Engineer: The target is a pyridoxamine 5'-phosphate oxidase N-terminal domain-containing protein from Myxococcia, and the design is a 63-residue minibinder.

Target sequence: MSAFEKLAKARYVNLETYRKNGSAVQTPVWVARDDGDLVVFTNGDSYKVKRLRHNPKLRIAECSVRGALKGPWHQAIAHVVEDESRKQSAIQAIRDKYGWQMTLVDIGARLGGTKKNWAVLAIRLTGDE

Starting design: DPEERRLIATAALEAFVQFLNNGLAAALRTLERFAERHPDSDSEKARETFLQIALPFGVDEDD

A model of the two together, with the target as the first chain:
């Protein structure tokens, strides 16, 4: 099974993104496959999104919900998806994978009023996987 | 047990709304109150469910 396929099937993945000074920050996230990309939906105002807009290079690895690694790091590159049709496709892939958990997110976001700030990251593995 | 599953999901959802509005500490207090009010319920499952659904929003992120 390819690194892409293993990561796409993982329940959670850890994203290692980099501050301007080069220091690393690791954040566990949900992940899904959408076409040829790994996709992540997250808070658009989060620091991980800001870091990736500045430096799109990252490492990605399967992890537990708390971030404990379950596999090797893979080099990758991410971009913030701007196209609305592409964002909705990615969100649907995440809904299909996470089922009732995403239903709870939807309900809570409506009650908290935060769903308009969602961002989608599209991630491609690079050569040194 | 469908009744317990509903109670756990409701607790996790309340904690998630508290997290979005008032931050992680408020969410954890909500889960602690759930454990106190419902000692026969699986409060650890409620906590884990909260962590799982809060993950997209950076439960451990501070930058």
């Amino acid at each position: 099974m390819s690194a892409f396929e293993k990561l796409a099937k993982a329940r959670y993945v850890n994203l290692e993104t980099y501050r301007k000074n080069g220091s690393a920050v690791q954040t566990p996230v949900w992940v899904a496959r959408d076409d040829g990309d790994l996709v992540v939906f997250t808070n658009g105002d989060s620091y991980k999104v800001k870091r990736l807009r500045h430096n799109p290079k990252l490492r990605i690895a399967e992890c537990s919900v708390r971030g404990a690694l379950k596999g090797p790091w893979h080099q990758a590159i991410a971009h913030v998806v701007e196209d609305e049709s592409r964002k909705q496709s990615a969100i649907q892939a995440i809904r299909d994978k996470y089922g009732w958990q995403m239903t709870l997110v939807d309900i809570g976001a409506r009650l908290g009023g935060t769903k308009k700030n969602w961002a989608v990251l599209a991630i491609r593995l690079t050569g040194d996987e | 047990d469908p009744e317990e599953r509903r109670l756990i999901a409701t607790a996790a959802l309340e904690a998630f709304v508290q997290f979005l509005n008032n931050g992680l500490a408020a969410a954890l207090r909500t889960l602690e109150r759930f454990a106190e009010r419902h000692p026969d319920s699986d409060s650890e499952k409620a906590r884990e469910t909260f962590l799982q659904i809060a993950l997209p929003f950076g439960v451990d992120e501070d930058d």

How does it sit?

Analyst: All structures and effects on binding here come from computational prediction, with no laboratory measurement. Binder helix 1 lies along the target helix spanning V105 to G112. Helix 3 sets L55, P56 and F57 against a largely hydrophobic patch that includes target W30, F41 and W118. The binder's acidic tail reaches target R19, K48 and R51. Each variant is compared with the template, the best design so far.

Engineer: What about L51->I + L55->F? Binder L51 grazes target V65 and R66, while L55 nestles among target Y12, P28, V29, W30 and V65.

Analyst: This is expected to be a much weaker binder. I51 meets target V65, but F55 only skims target P28 and V65, and binder E61 loses its hydrogen bonds to the target backbone. The ring probably fits the leucine's pocket poorly.

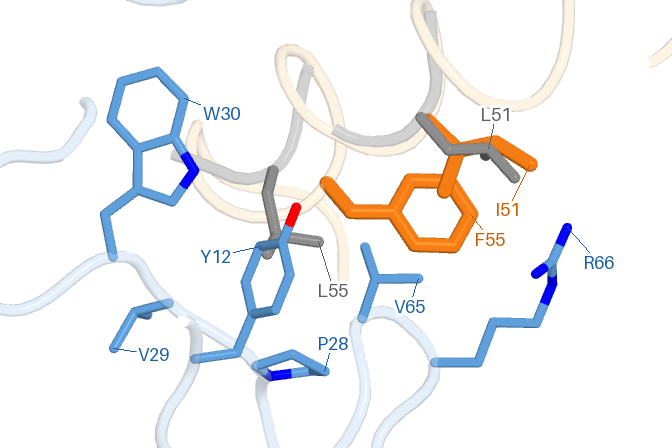
L55->F + L51->I beside target Y12, W30, V65 and R66, with old side chains gray, new ones orange and target residues blue. These views use one predicted model apiece and draw its polar contacts as dashes; only those that persist from model to model count as bonds in the text.

Engineer: And L55->S + D63->F? L55 fills that pocket, and D63 forms salt bridges with target R19 and R51.

Analyst: The pair is expected to reduce affinity sharply. No reliable placement emerges. Removing both a hydrophobic anchor and a charge pairing could explain that.

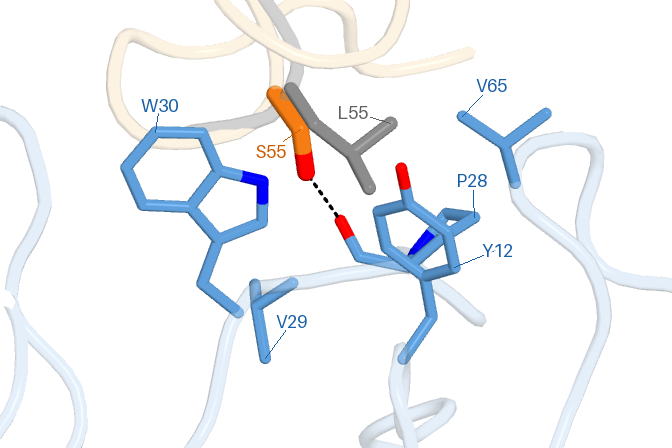
L55->S with target Y12, P28, V29, W30 and V65.

Engineer: L51->A + L55->F changes the light contact with target V65 and R66, along with the pocket leucine. What happens?

Analyst: Again, a much weaker binder is expected. A51 remains peripheral, F55 rests against target V65 and R66, and binder P56 loses target F41 and N43. A smaller neighbour apparently does not help phenylalanine settle in.

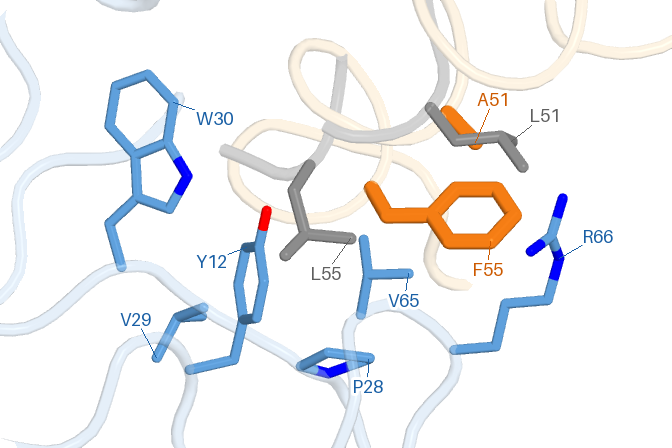
L55->F + L51->A near target P28, W30, V65 and R66.

Engineer: How about I53->L + L55->I? I53 lies against target Q101 and L104, and L55 in the pocket by target W30.

Analyst: These are expected to reduce affinity. I55 keeps the leucine's partners and L53 adds target V105, so the contacts don't explain the loss. Side-chain branching may matter.

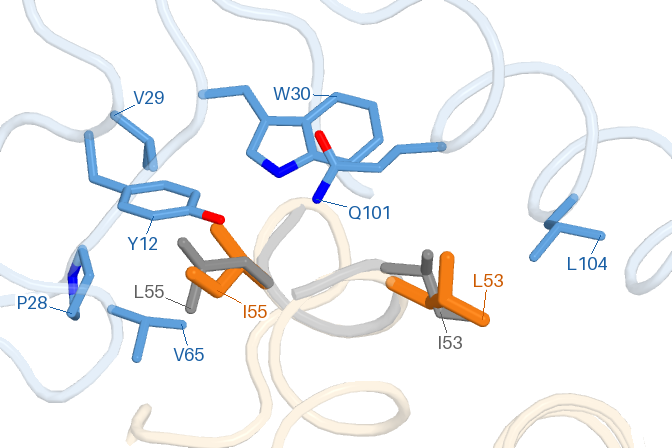
L55->I + I53->L with target Y12, W30, Q101 and L104.

Engineer: What of V17->S + L55->M? V17 touches target G108 and L111, and L55 occupies its pocket.

Analyst: A far weaker binder is expected, with no dependable binding position. Serine gives up nonpolar surface and methionine is more flexible than leucine, so both helices may lose their hold.

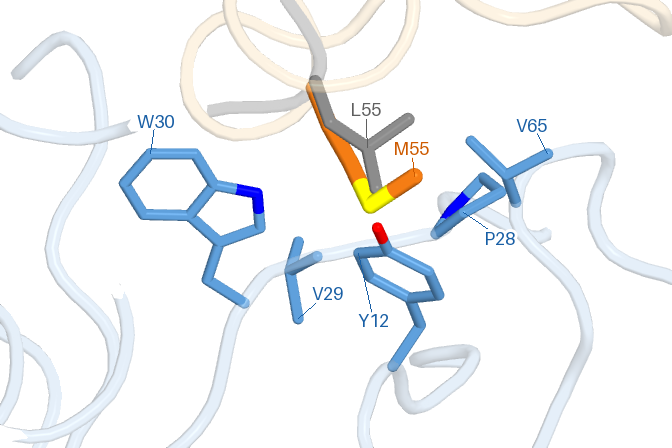
L55->M among target Y12, P28, V29, W30 and V65.

Engineer: Consider L20->F + L51->M. L20 brushes target G108, A109 and T114, and L51 brushes target V65 and R66.

Analyst: They are expected to reduce affinity greatly, and the binder's placement becomes uncertain. Such faint original contacts offer little explanation, though a ring at 20 might crowd the target helix.

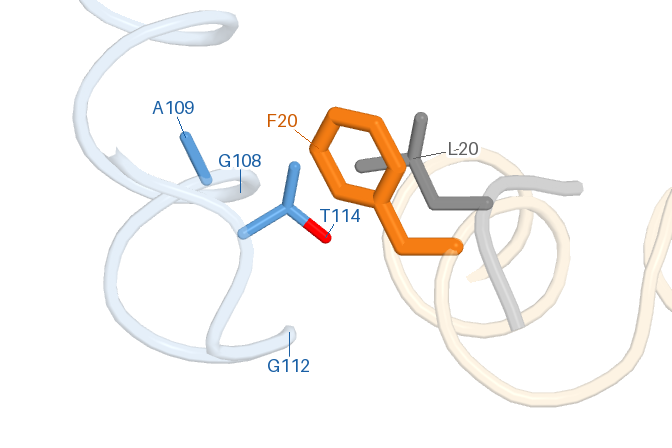
L20->F near target G108, A109, G112 and T114.

Engineer: And L13->Y + L51->F? L13 leans on target I107, and L51 sits at the edge of target V65 and R66.

Analyst: This variant is expected to be a much weaker binder. Its docking is unresolved. Either aromatic ring could be too bulky for the space a leucine occupies.

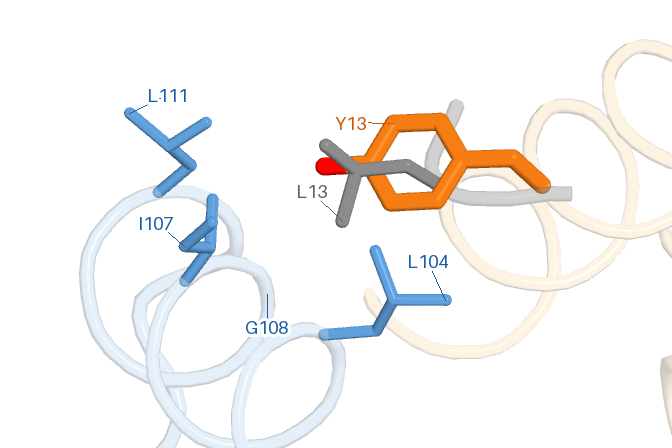
L13->Y beside target L104, I107, G108 and L111.

Engineer: What does L51->I + D62->H do? L51 grazes target V65 and R66, and D62 has no lasting partner.

Analyst: It is expected to enhance affinity, and it becomes the template. I51 stays peripheral, H62 meets target V25, and binder D60 gains target P28. The histidine may give the tail an extra resting point. Since I51 is tolerated here, F55 looks the likelier problem in their earlier pairing.

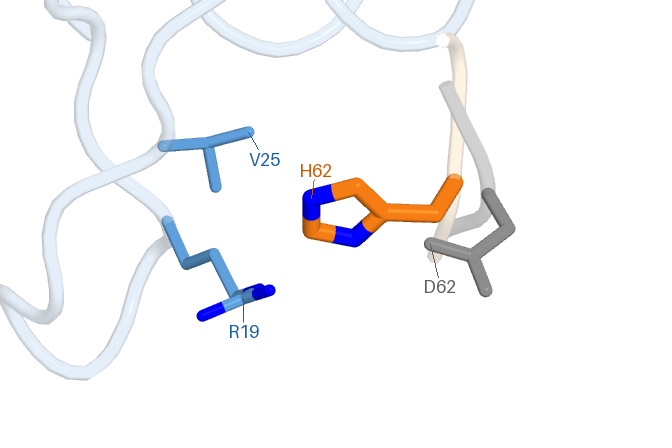
D62->H with target R19 and V25.

Engineer: On that template, what about V17->I + D63->K? V17 contacts target G108, while D63 touches target Y47 and pairs with target R19 and R51.

Analyst: Affinity is expected to stay about the same, so the template stands. I17 adds target G112. K63 loses the salt bridges but keeps target Y47 and hydrogen-bonds to target R19 through its backbone. The charge at 63 seems dispensable, unless the mutations offset each other.

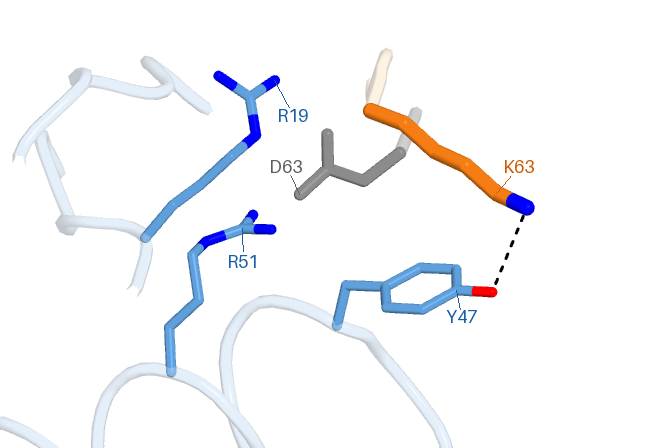
D63->K near target R19, Y47 and R51.

Engineer: How does F57->I + D60->E fare? F57 lies against target F41, V105 and W118, and D60 against target P28.

Analyst: A weaker binder is expected. I57 keeps target W118 and reaches K116 but loses F41 and V105, while E60 merely skims target Y47. Isoleucine probably cannot span the hydrophobic patch as the ring does.

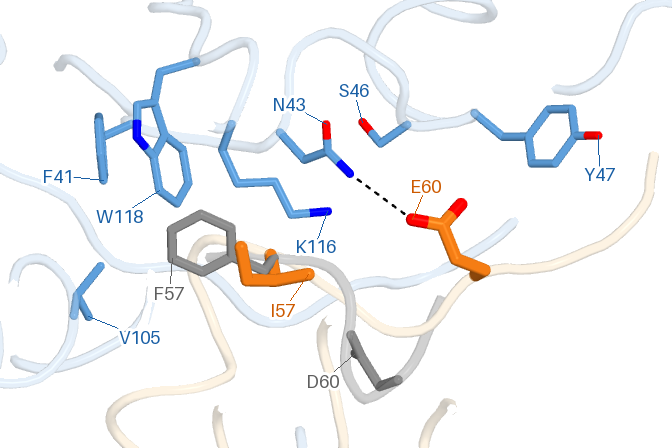
F57->I + D60->E with target F41, Y47, V105, K116 and W118.

Engineer: Take F16->Y + L20->W + N21->L + H62->Q. F16 touches target V105 and G108, L20 grazes target G108 and A109, N21 meets target G112, and H62 meets target V25.

Analyst: Together they are expected to reduce affinity severely. No trustworthy arrangement appears. Extra bulk may keep helix 1 from approaching the target's glycines, but no single mutation can be blamed.

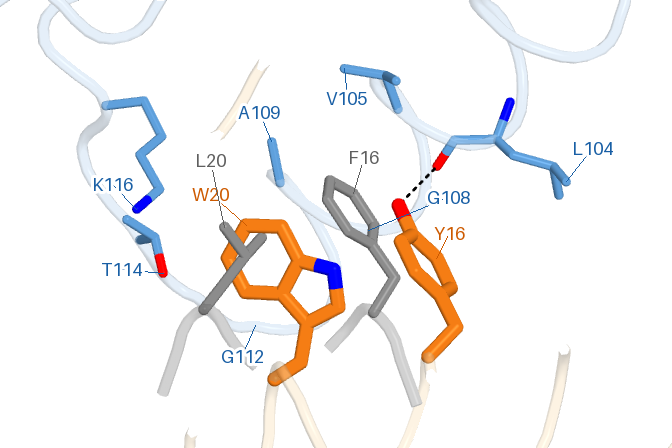
F16->Y + L20->W near target V105, G108, A109 and G112.

Engineer: What about L55->F + E61->F? L55 fills its pocket. E61 touches target Y47, hydrogen-bonds to the backbone of target Y47 and K48, and forms salt bridges with target K48 and R51.

Analyst: That is expected to be a far weaker binder. F55 again only skims target P28 and V65, F61 finds no steady partner, and binder P56 loses target F41, T42 and N43. Both anchors appear disrupted, and phenylalanine cannot reproduce a carboxylate's polar bonds.

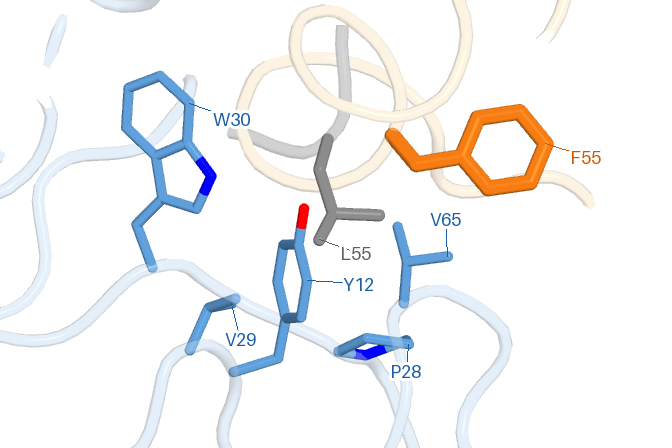
L55->F with target Y12, P28, V29, W30 and V65.

Engineer: And N21->R + D60->Y? N21 rests on target G112, and D60 on target P28.

Analyst: This one is expected to be a stronger binder and takes over as the template. R21 keeps target G112 and hydrogen-bonds to the backbone of target L111. Y60 keeps target P28 and adds contact and a hydrogen bond with target R66. Their longer reach plausibly outweighs a lost backbone bond between binder P56 and target N43, though their shares are unknown.

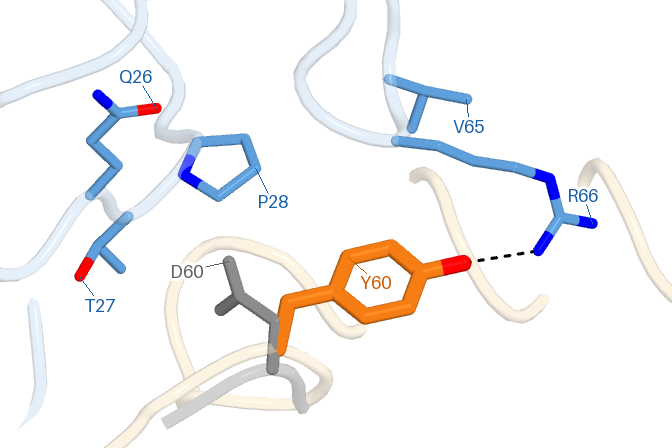
D60->Y beside target T27, P28, V65 and R66.

Engineer: What happens with R21->A + L55->D + P56->M + D63->L? R21 bonds to target L111, and L55 holds its pocket. P56 touches target W30 and F41 and bonds through its backbone to target T42. D63 contacts target R19 and Y47.

Analyst: The set is expected to reduce affinity drastically, leaving the binding position undetermined. A charge in the hydrophobic pocket is likely costly, and the other mutations may add to that.

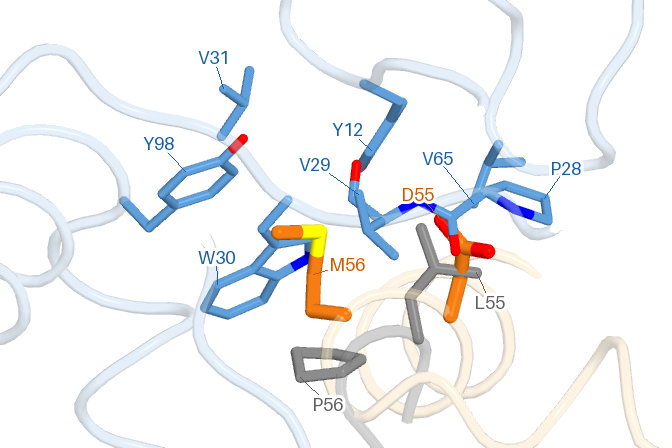
P56->M + L55->D near target Y12, W30, V65 and Y98, with the variant laid onto the earlier design's pose.

Engineer: How about I51->V + P56->L? I51 just reaches target V65 and R66, while P56 sits against target W30, F41 and T42.

Analyst: A much weaker binder is expected, and no convincing placement is found. Position 51 contributes little contact, so I suspect the loss of proline, whose compact ring also constrains the backbone.

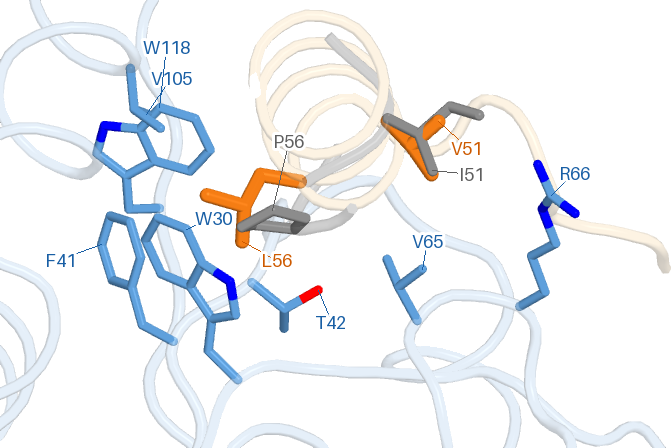
P56->L + I51->V with target W30, F41, T42, V65 and R66.

Engineer: And R21->N + I53->M + Y60->D + H62->D? R21 engages target L111 and G112, I53 target Q101 and L104, and Y60 target P28 and R66. H62's backbone bonds to target R51.

Analyst: These are expected to reduce affinity substantially. N21 only grazes target G112, and M53 trades target Q101 for V105. D60 and D62 form salt bridges with target R51 and R19, respectively, but binder E61 loses its bonds to target Y47 and K48. The added acids may compete with E61, so new salt bridges need not mean a net gain.

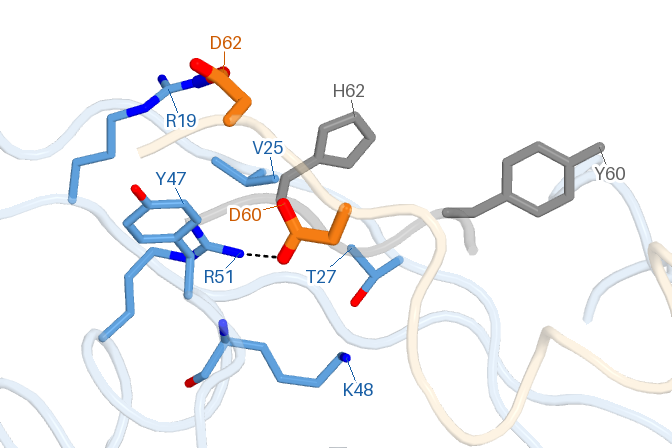
Y60->D + H62->D near target R19, T27, K48 and R51, with the old binder laid onto the new pose.

Engineer: What of L13->Y + P56->S? L13 contacts target L104 and I107, and P56 target W30, F41 and T42.

Analyst: The variant is expected to be a far weaker binder, without a reliable docked position. Both positions have appeared in other unfavorable combinations, so tyrosine's bulk, proline's absence or both could be responsible.

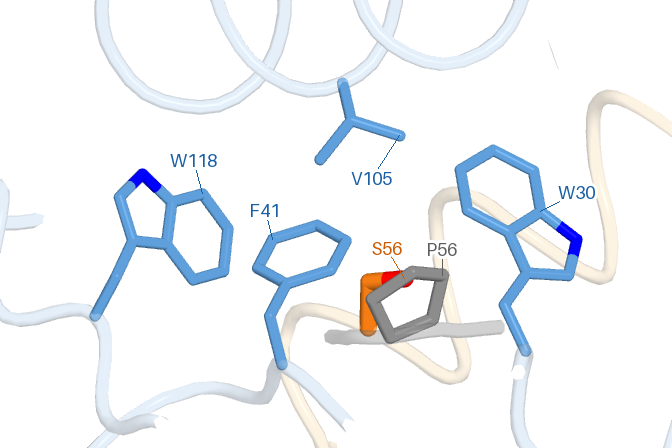
P56->S among target W30, F41, V105 and W118.

Engineer: Consider F16->I + V17->I + L20->Y + H62->R. F16 touches target V105 and G108, and V17 target G108 and L111. L20 skims target G108, A109 and T114, and H62 bonds to target R51.

Analyst: The combination is expected to reduce affinity. I16 loses target V105, while I17 and Y20 reach target G112. R62 keeps the backbone bond and adds target V25 and Q26. The contacts give no clear cause, although every aromatic at 20 accompanies a predicted loss.

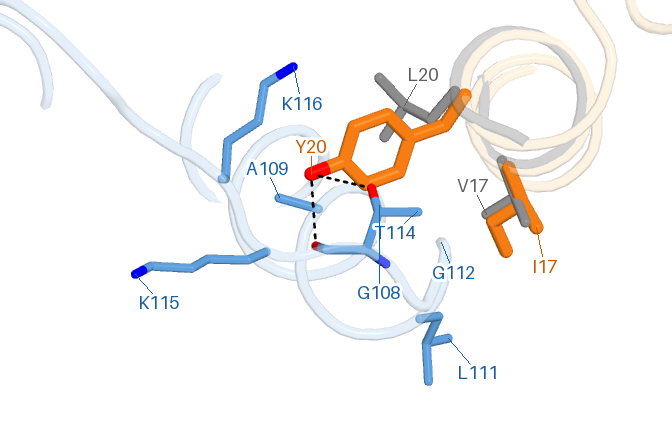
L20->Y + V17->I with target G108, A109, L111, G112 and T114.

Engineer: What about F16->L + I51->E + E61->D + D63->P? F16 touches target V105 and G108, and I51 grazes target V65 and R66. E61 bonds to target Y47, K48 and R51, and D63 contacts target R19 and Y47.

Analyst: This is expected to enhance affinity, making it the template. E51 forms a salt bridge with target R66. D61 keeps the glutamate's polar bonds and fits against target T27, Y47 and K48. P63 retains the aspartate's contacts, while L16 only skims the target helix and binder L20 settles on target G112. Charge pairing and a less flexible tail are plausible reasons, but no mutation is isolated.

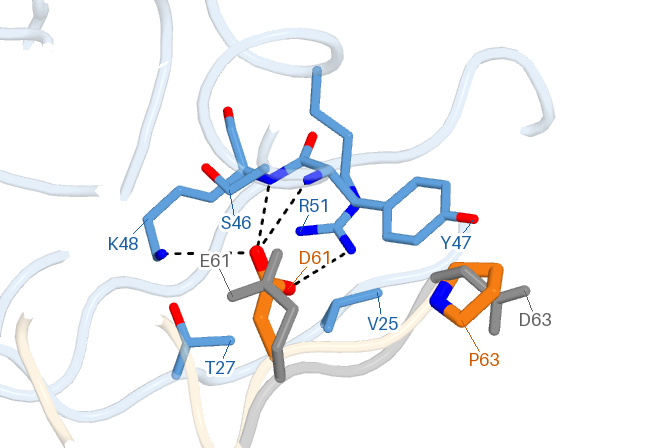
E61->D + D63->P beside target T27, Y47, K48 and R51.

Engineer: Which design is best overall?

Analyst: That last template, which is expected to be a much stronger binder than the start and has a confidently predicted interface. It carries F16->L + N21->R + L51->E + D60->Y + E61->D + D62->H + D63->P.

Final design: DPEERRLIATAALEALVQFLRNGLAAALRTLERFAERHPDSDSEKARETFEQIALPFGVYDHP

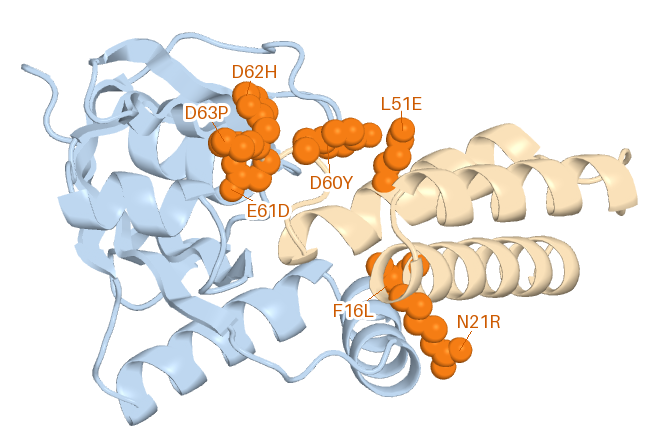
The whole final complex, with the target pale blue, the binder pale orange and side chains that differ from the start as orange spheres.

Engineer: So what does this target want from a binder?

Analyst: The predictions favor keeping the core of binder helix 3: leucine at 55 in the pocket by target Y12 and W30, proline at 56 against target W30 and F41, and phenylalanine at 57 against target V105 and W118. Binder Q52 and I53 support it near target Q101. On helix 1, they favor aliphatic side chains at 13, 17 and 20, with arginine at 21 reaching the backbone of target L111.

They also favor an acid at binder 51 and tyrosine at 60 around target R66, a carboxylate at 61 for target K48 and R51, and histidine at 62 by target V25. Position 63 appears to need no charge. They disfavor replacing binder 55, 56 or 57, placing aromatics at 13, 20 or 61, and crowding the tail with acids. Because every variant combines mutations, each preference remains an inference.